# Reading a nanobody interface on a STAS/SEC14 domain

The target is a STAS/SEC14 domain-containing protein from Bacillales, or possibly one domain of it. The site spans several strands, the loops around them and parts of the neighbouring helices.

Target sequence: MDKTNNLSTVKEHDLVITHLTGNISVDDVNHWYDDFISVCQPLLDNGQKFKLLVNRLPYQAEHFTVQKTWREKFFNDSLLKQCNAIAFVIESGDVMSHLKETYTSEKVQFFNDYSEAHQWITNFTAS

Starting nanobody (VHH): QVQLQESGGGLVQAGGSLRLSCAASGSISRNNVMGWYRQAPGKQREFVAISFGDYINPAGSVKGRFTISRDNAKNTVYLQMNSLEPEDTAVYYCNVMYRHEVYWGQGTQVTVSA

Co-folded model of the target and the binder:
Amino acid sequence: MDKTNNLSTVKEHDLVITHLTGNISVDDVNHWYDDFISVCQPLLDNGQKFKLLVNRLPYQAEHFTVQKTWREKFFNDSLLKQCNAIAFVIESGDVMSHLKETYTSEKVQFFNDYSEAHQWITNFTAS
Amino acid sequence: QVQLQESGGGLVQAGGSLRLSCAASGSISRNNVMGWYRQAPGKQREFVAISFGDYINPAGSVKGRFTISRDNAKNTVYLQMNSLEPEDTAVYYCNVMYRHEVYWGQGTQVTVSA
């Protein structure tokens, strides 16, 4: 895997887009999370709701503990309660299936294609 | 900050082709997400394609007809549009995700006549 891992997060209006892509180590997850939360924390502090696109495509974990670390960081009740909608972009397989079993909600959707996720999240309106 | 310059739009007959270019100012790397979007009159802006690193993802509606490519030495992303249809008529925008923000170009008009 070349050095082109993408661990970046951007915000535009009420949409946060975060990338965790490439060949990912535990250290990459920690670095990604620090950047991700730095973008989200002002929204949390102000009680602002937002929409979230989580892109993990393309993705390869260096070690089986990488997913555990990610779950421990990402599944934060305070963060998730502020999300009006979450689109996950993840390769089809065991990780996607497990996340679907954990989350069943009209506000959470799973995609194996970035363009479908982006279209869904940008068109999502909370009722 | 980042500035984007789009070019290559114009008028073309259905079935024709156009190639759009978007050059970004100097500080971005191959890992910054660059993308193409379009907005037809009276419609919301829609996603067309993205690229970062070696990853390429076109929207399903243009898959097989449009190809995104990138010249990282020039910080330039391209959109090759083939088999154009009147429904492809729109202003096409380039963007880049950089330092927690999204930067947009001014747009270039593509008009496909029947």

All structures and effects described here are computed, not measured. Numbering is sequential along each chain rather than by an antibody scheme. Every replacement is in the nanobody, and each candidate is compared with the parent, the best design so far.

## The CDR2 loop

Q: What does N57S do to the starting design?

A: Computed binding holds about level, so the parent stays. Binder N57 hydrogen-bonds to the backbone of target Y114 and S115, whereas serine only grazes these and D113. Those bonds apparently contribute little.

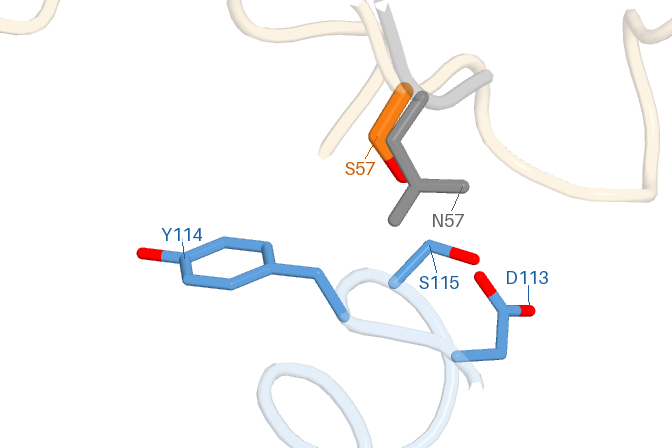
N57S beside target D113, Y114 and S115, with the old side chain gray, the new one orange and target residues blue. In every panel, a dashed line is a polar contact in that particular model; a bond that most other predictions lack is treated as absent in the text.

Q: What happens with F52I?

A: Computed binding goes up, and this candidate becomes the parent. The phenylalanine rests on target N6, T21 and P58, while isoleucine lightly touches target N6, H19, T21, N55 and L57. Lighter contact does not itself explain the gain, though a compact hydrophobic group may fit more easily than a ring.

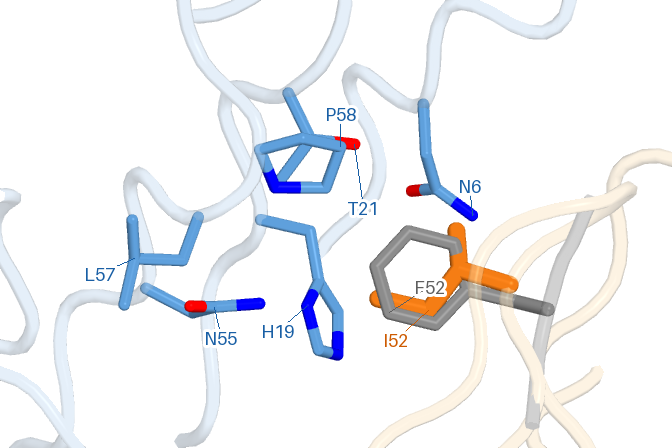
F52I with target N6, H19, T21, N55, L57 and P58.

## Across the three loops

Q: How do R30T and H100F fare together?

A: Computed binding goes down, and neither is kept. In CDR1, threonine gives up the arginine's salt bridge to target D2. In CDR3, phenylalanine still lies against target D35 and V39 but cannot hydrogen-bond to D35 as histidine does, and a backbone bond to target K11 also disappears. Either replacement could be responsible.

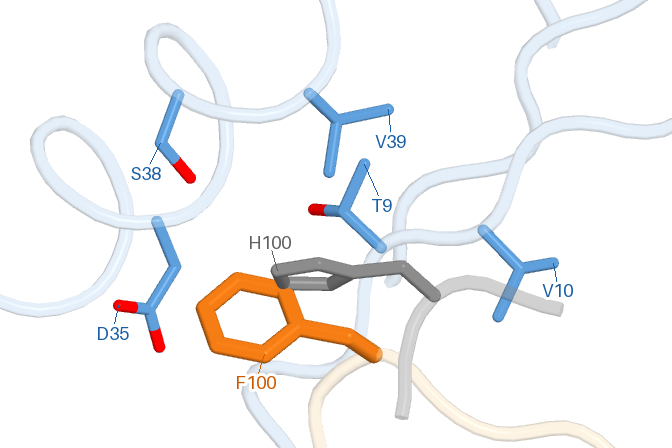
H100F with target T9, V10, D35, S38 and V39.

Q: What about Y55R with V102F?

A: Computed binding goes down sharply, leaving the parent in place. Binder Y55 covers target L57 and P58, but arginine keeps only the proline. At CDR3 position 102, phenylalanine retains valine's contacts with target V10 and E12 and adds I17. Lost hydrophobic cover or added bulk could be the cause.

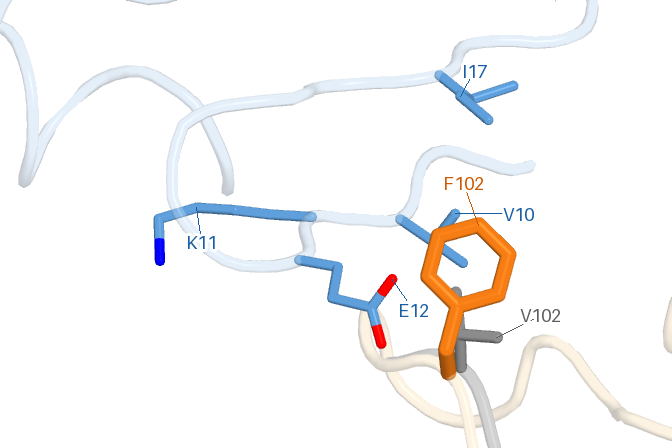
V102F with target V10, K11, E12 and I17.

Q: What is the effect of Y55W?

A: Computed binding goes up, and W55 is carried forward. Both rings sit on target L57 and P58. The broader indole plausibly covers this nonpolar patch more fully.

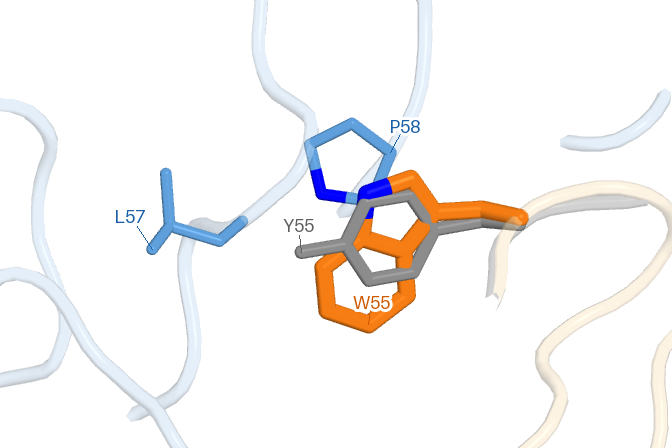
Y55W with target L57 and P58.

Q: What follows from W55D plus V102T?

A: Computed binding goes down steeply, and both are dropped. The parent has W55 on target L57 and P58 and V102 on target V10 and E12, but the candidate has no reliably placed complex. Both replacements make a hydrophobic contact polar, a likely cost that cannot be divided between them.

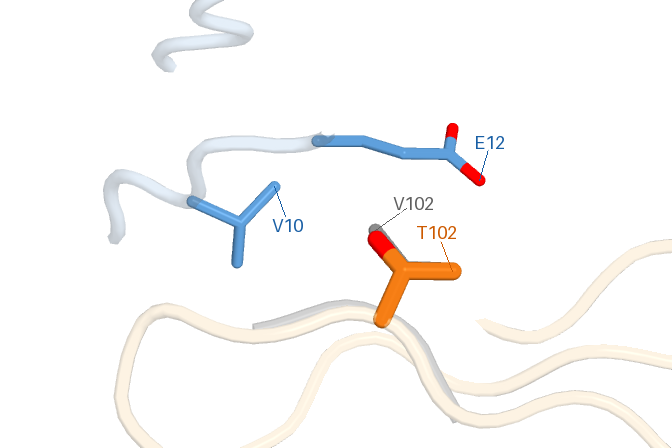
V102T with target V10 and E12.

## CDR1 and CDR2

Q: How does R30S combined with N57S compare?

A: Computed binding goes up, and the pair enters the parent. Binder S30 brushes target T4 in place of arginine's salt bridge to D2. Binder S57 loses the bond to the target Y114 backbone and only skims D113 and Y114. N57S alone is neutral in the starting design, which hints at R30S, but neither is isolated in this parent and the contacts do not explain the gain.

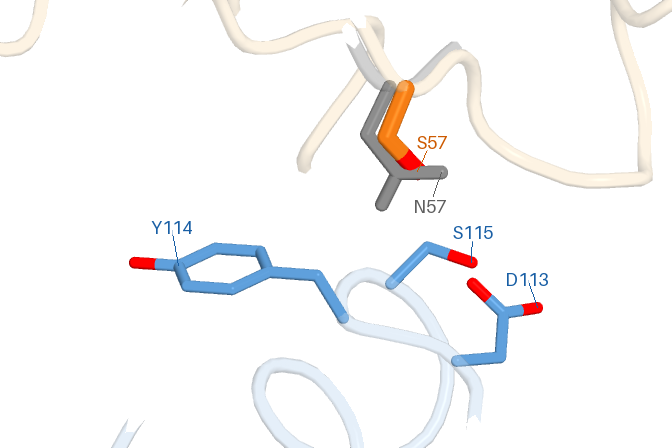
N57S with target D113, Y114 and S115.

Q: What does V33E do in CDR1?

A: Computed binding goes down heavily, so valine stays. It packs against target H19, whereas with glutamate the model finds no dependable arrangement. A longer, charged side chain probably fits this close contact poorly.

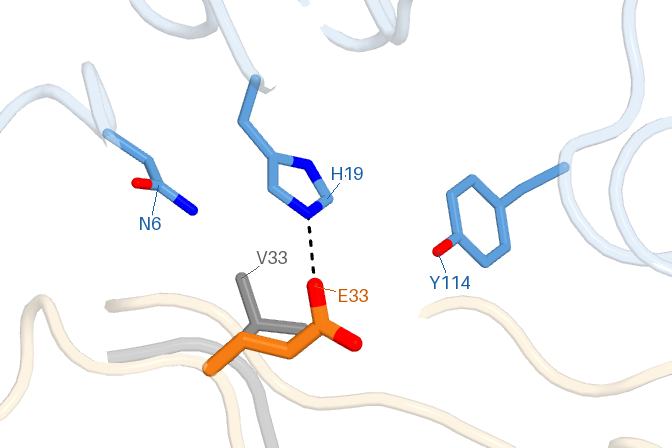
V33E with target N6, H19 and Y114.

Q: And N31L, in the same loop?

A: Here computed binding goes down, and the parent is unchanged. Binder N31 touches target T4, hydrogen-bonds to the N5 backbone and bonds through its own backbone to N6. Leucine makes no lasting contact. Binder N32 picks up target N6, apparently without making up for the lost polar anchor.

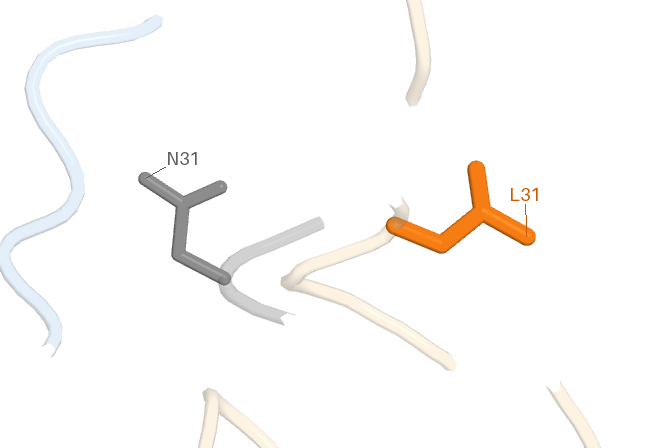
N31L, with the old binder laid onto the new pose and no target residue near enough to draw.

Q: What comes of D54T with W55Y in CDR2?

A: Computed binding is essentially unchanged, so the parent stands. Binder D54 has no steady contact, and threonine just reaches target P58. Tyrosine keeps tryptophan's contacts with target L57 and P58, adds Y114, and hydrogen-bonds to D113 and the Y114 backbone. Meanwhile, binder N31 loses its bond to target N5. Gains and losses may cancel, and the pairing prevents a clean comparison of the rings.

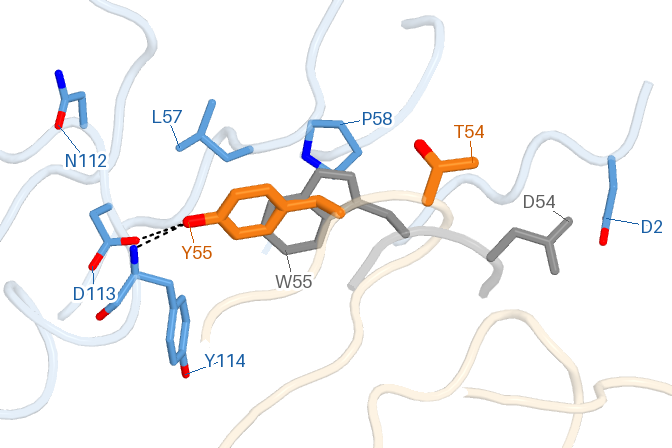
W55Y and D54T with target D2, L57, P58, N112, D113 and Y114.

Q: How does V33L fare?

A: A large change results: computed binding goes down, and leucine is not kept. Valine's contact with target H19 gives way to a complex the model cannot place with confidence. Leucine is hydrophobic too, so size or shape seems to matter here.

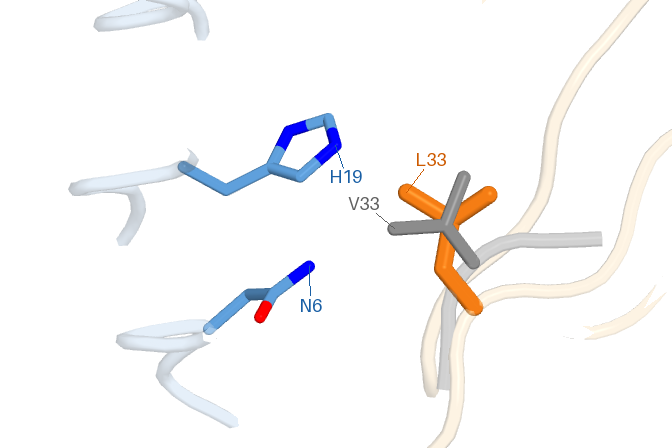
V33L with target N6 and H19.

Q: What happens with I50Y in CDR2?

A: Computed binding goes down sharply, and isoleucine remains. Tyrosine keeps the contact with target Y114 and adds hydrogen bonds to target N55 and the L57 backbone, while binder N31 loses its bond to target N5. The ring may be too bulky, at a cost the new bonds cannot repay.

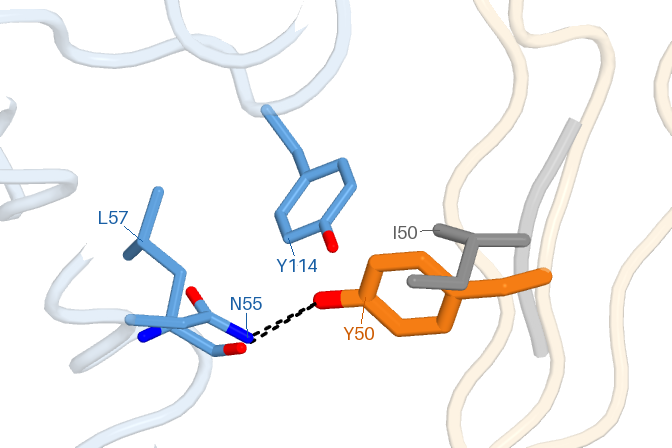
I50Y with target N55, L57 and Y114.

Q: What is the result of S57D?

A: Computed binding goes down, so the parent keeps serine. The serine sits lightly against target D113 and Y114, and aspartate puts a negative charge beside the acidic D113. Repulsion is the likely reason, consistent with uncharged asparagine and serine both being tolerated.

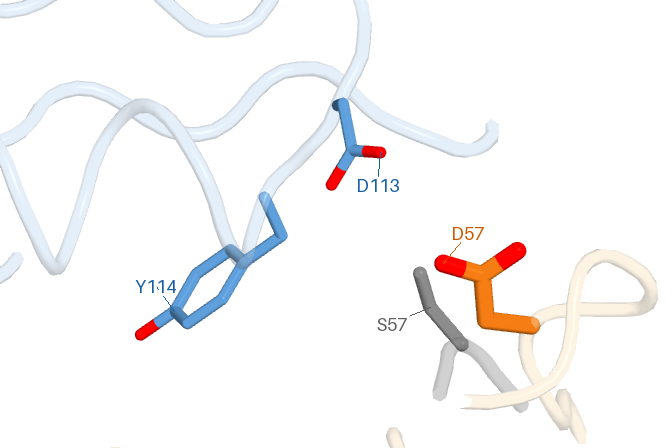
S57D with target D113 and Y114.

Q: What does N32Y do in CDR1?

A: Computed binding goes down a long way, and the candidate is set aside. Both side chains only graze target N6, but the nanobody shifts. Binder R45 gains a salt bridge to target E12, while binder H100 loses its bonds to target K11 and D35, and binder M97 leaves target H19. The ring seems to act indirectly, unseating CDR3.

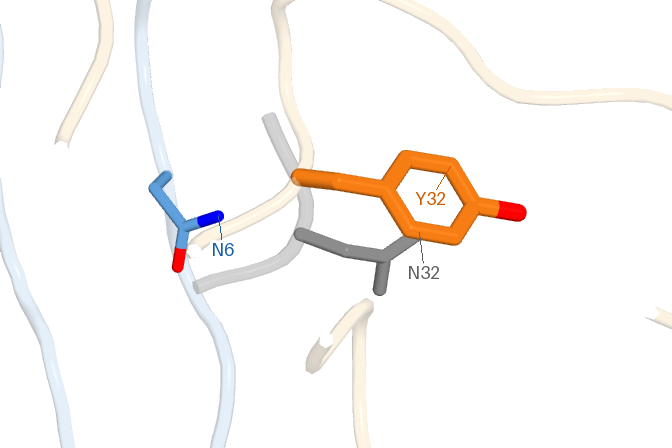
N32Y with target N6.

## Around target H19 and Y114

Q: How does I52S compare?

A: Computed binding goes down steeply, and I52 is retained. Serine trades light contacts with target N6, H19, T21, N55 and L57 for a hydrogen bond to N6. Isoleucine probably fills space that a small polar group leaves empty.

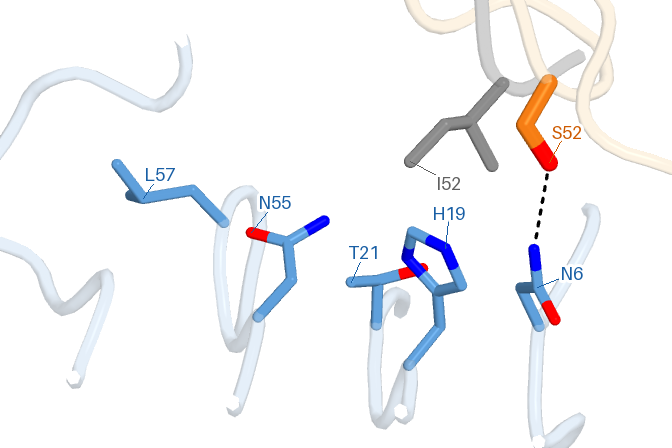
I52S with target N6, H19, T21, N55 and L57.

Q: What about I52L together with P58S?

A: Computed binding stays about the same, and the parent stays too. Leucine presses more closely than isoleucine on target N6, H19 and T21. Binder position 58, also in CDR2, skims target S115 as either proline or serine, and binder N31 loses its bond to target N5. Leucine appears acceptable, at least in this pairing.

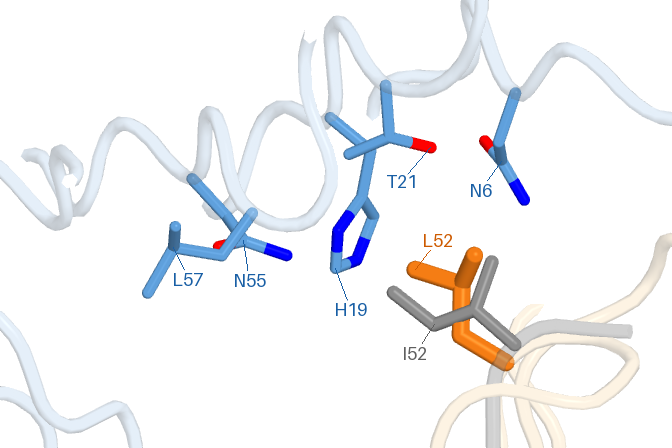
I52L with target N6, H19, T21, N55 and L57.

Q: What does I50L change?

A: Computed binding holds steady, so the replacement is not adopted. Both side chains lie against target Y114, suggesting that different branching is tolerated at this size.

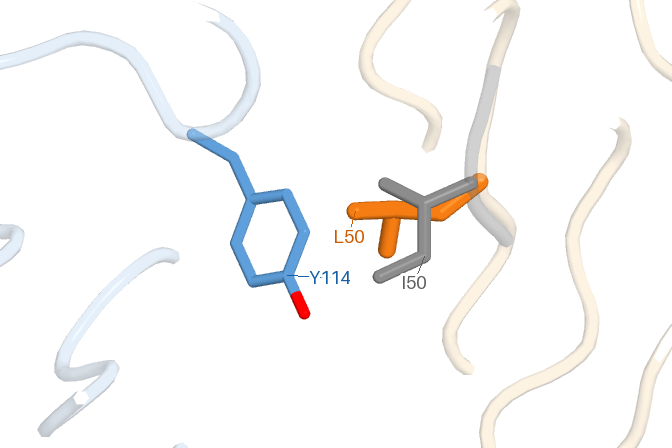
I50L with target Y114.

Q: What is the effect of V33P?

A: Computed binding goes down, and the parent keeps valine. Proline preserves the contact with target H19, so the contacts do not explain the decline. Its compactness may be why it costs less than leucine or glutamate, while its ring may constrain the backbone unfavorably.

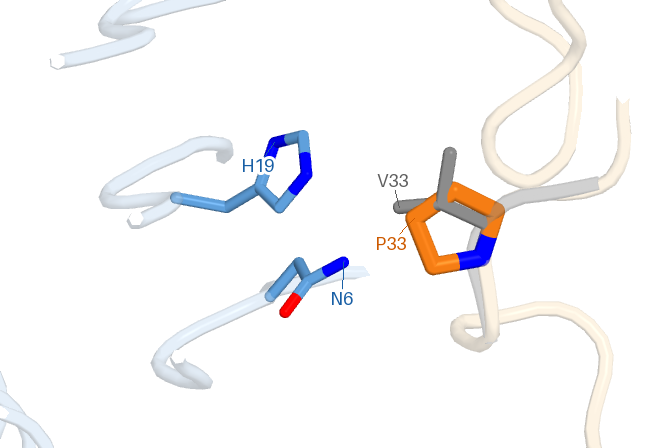
V33P with target N6 and H19.

## What the target wants

The best design carries R30S, F52I, Y55W and N57S. Its computed binding is far above that of the starting design, and its interface is predicted with confidence.

Best design: QVQLQESGGGLVQAGGSLRLSCAASGSISSNNVMGWYRQAPGKQREFVAISIGDWISPAGSVKGRFTISRDNAKNTVYLQMNSLEPEDTAVYYCNVMYRHEVYWGQGTQVTVSA

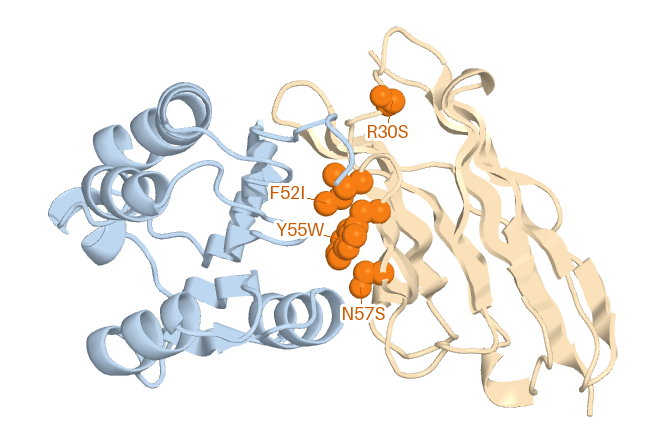
The whole final complex, with the target pale blue, the binder pale orange and side chains that differ from the start as orange spheres.

The predictions favor hydrophobic side chains of closely matched size: valine at binder 33 against target H19, isoleucine or leucine at binder 50 against target Y114, and isoleucine or perhaps leucine at binder 52. Binder 55 suits an aromatic ring over target L57 and P58, with tryptophan ahead in the direct comparison.

Among polar positions, they favor asparagine at binder 31 by target T4, N5 and N6, and an uncharged residue at binder 57. Serine serves at binder 30, where the salt bridge appears dispensable.

In CDR3, binder H100 bonds to target K11 and D35, and binder V102 rests on target V10 and E12, though both are varied only in pairs. Binder M97 covers target V10, I17 and H19. In the framework, Y37 meets target H118, F47 meets target Y114, S115 and H118, and W104 meets target E12. These four positions are untested.

The predictions argue against tyrosine at binder 32 or 50, leucine at 31, serine at 52, glutamate, leucine or proline at 33, and a negative charge beside target D113. On this surface they favor a good fit over an extra hydrogen bond.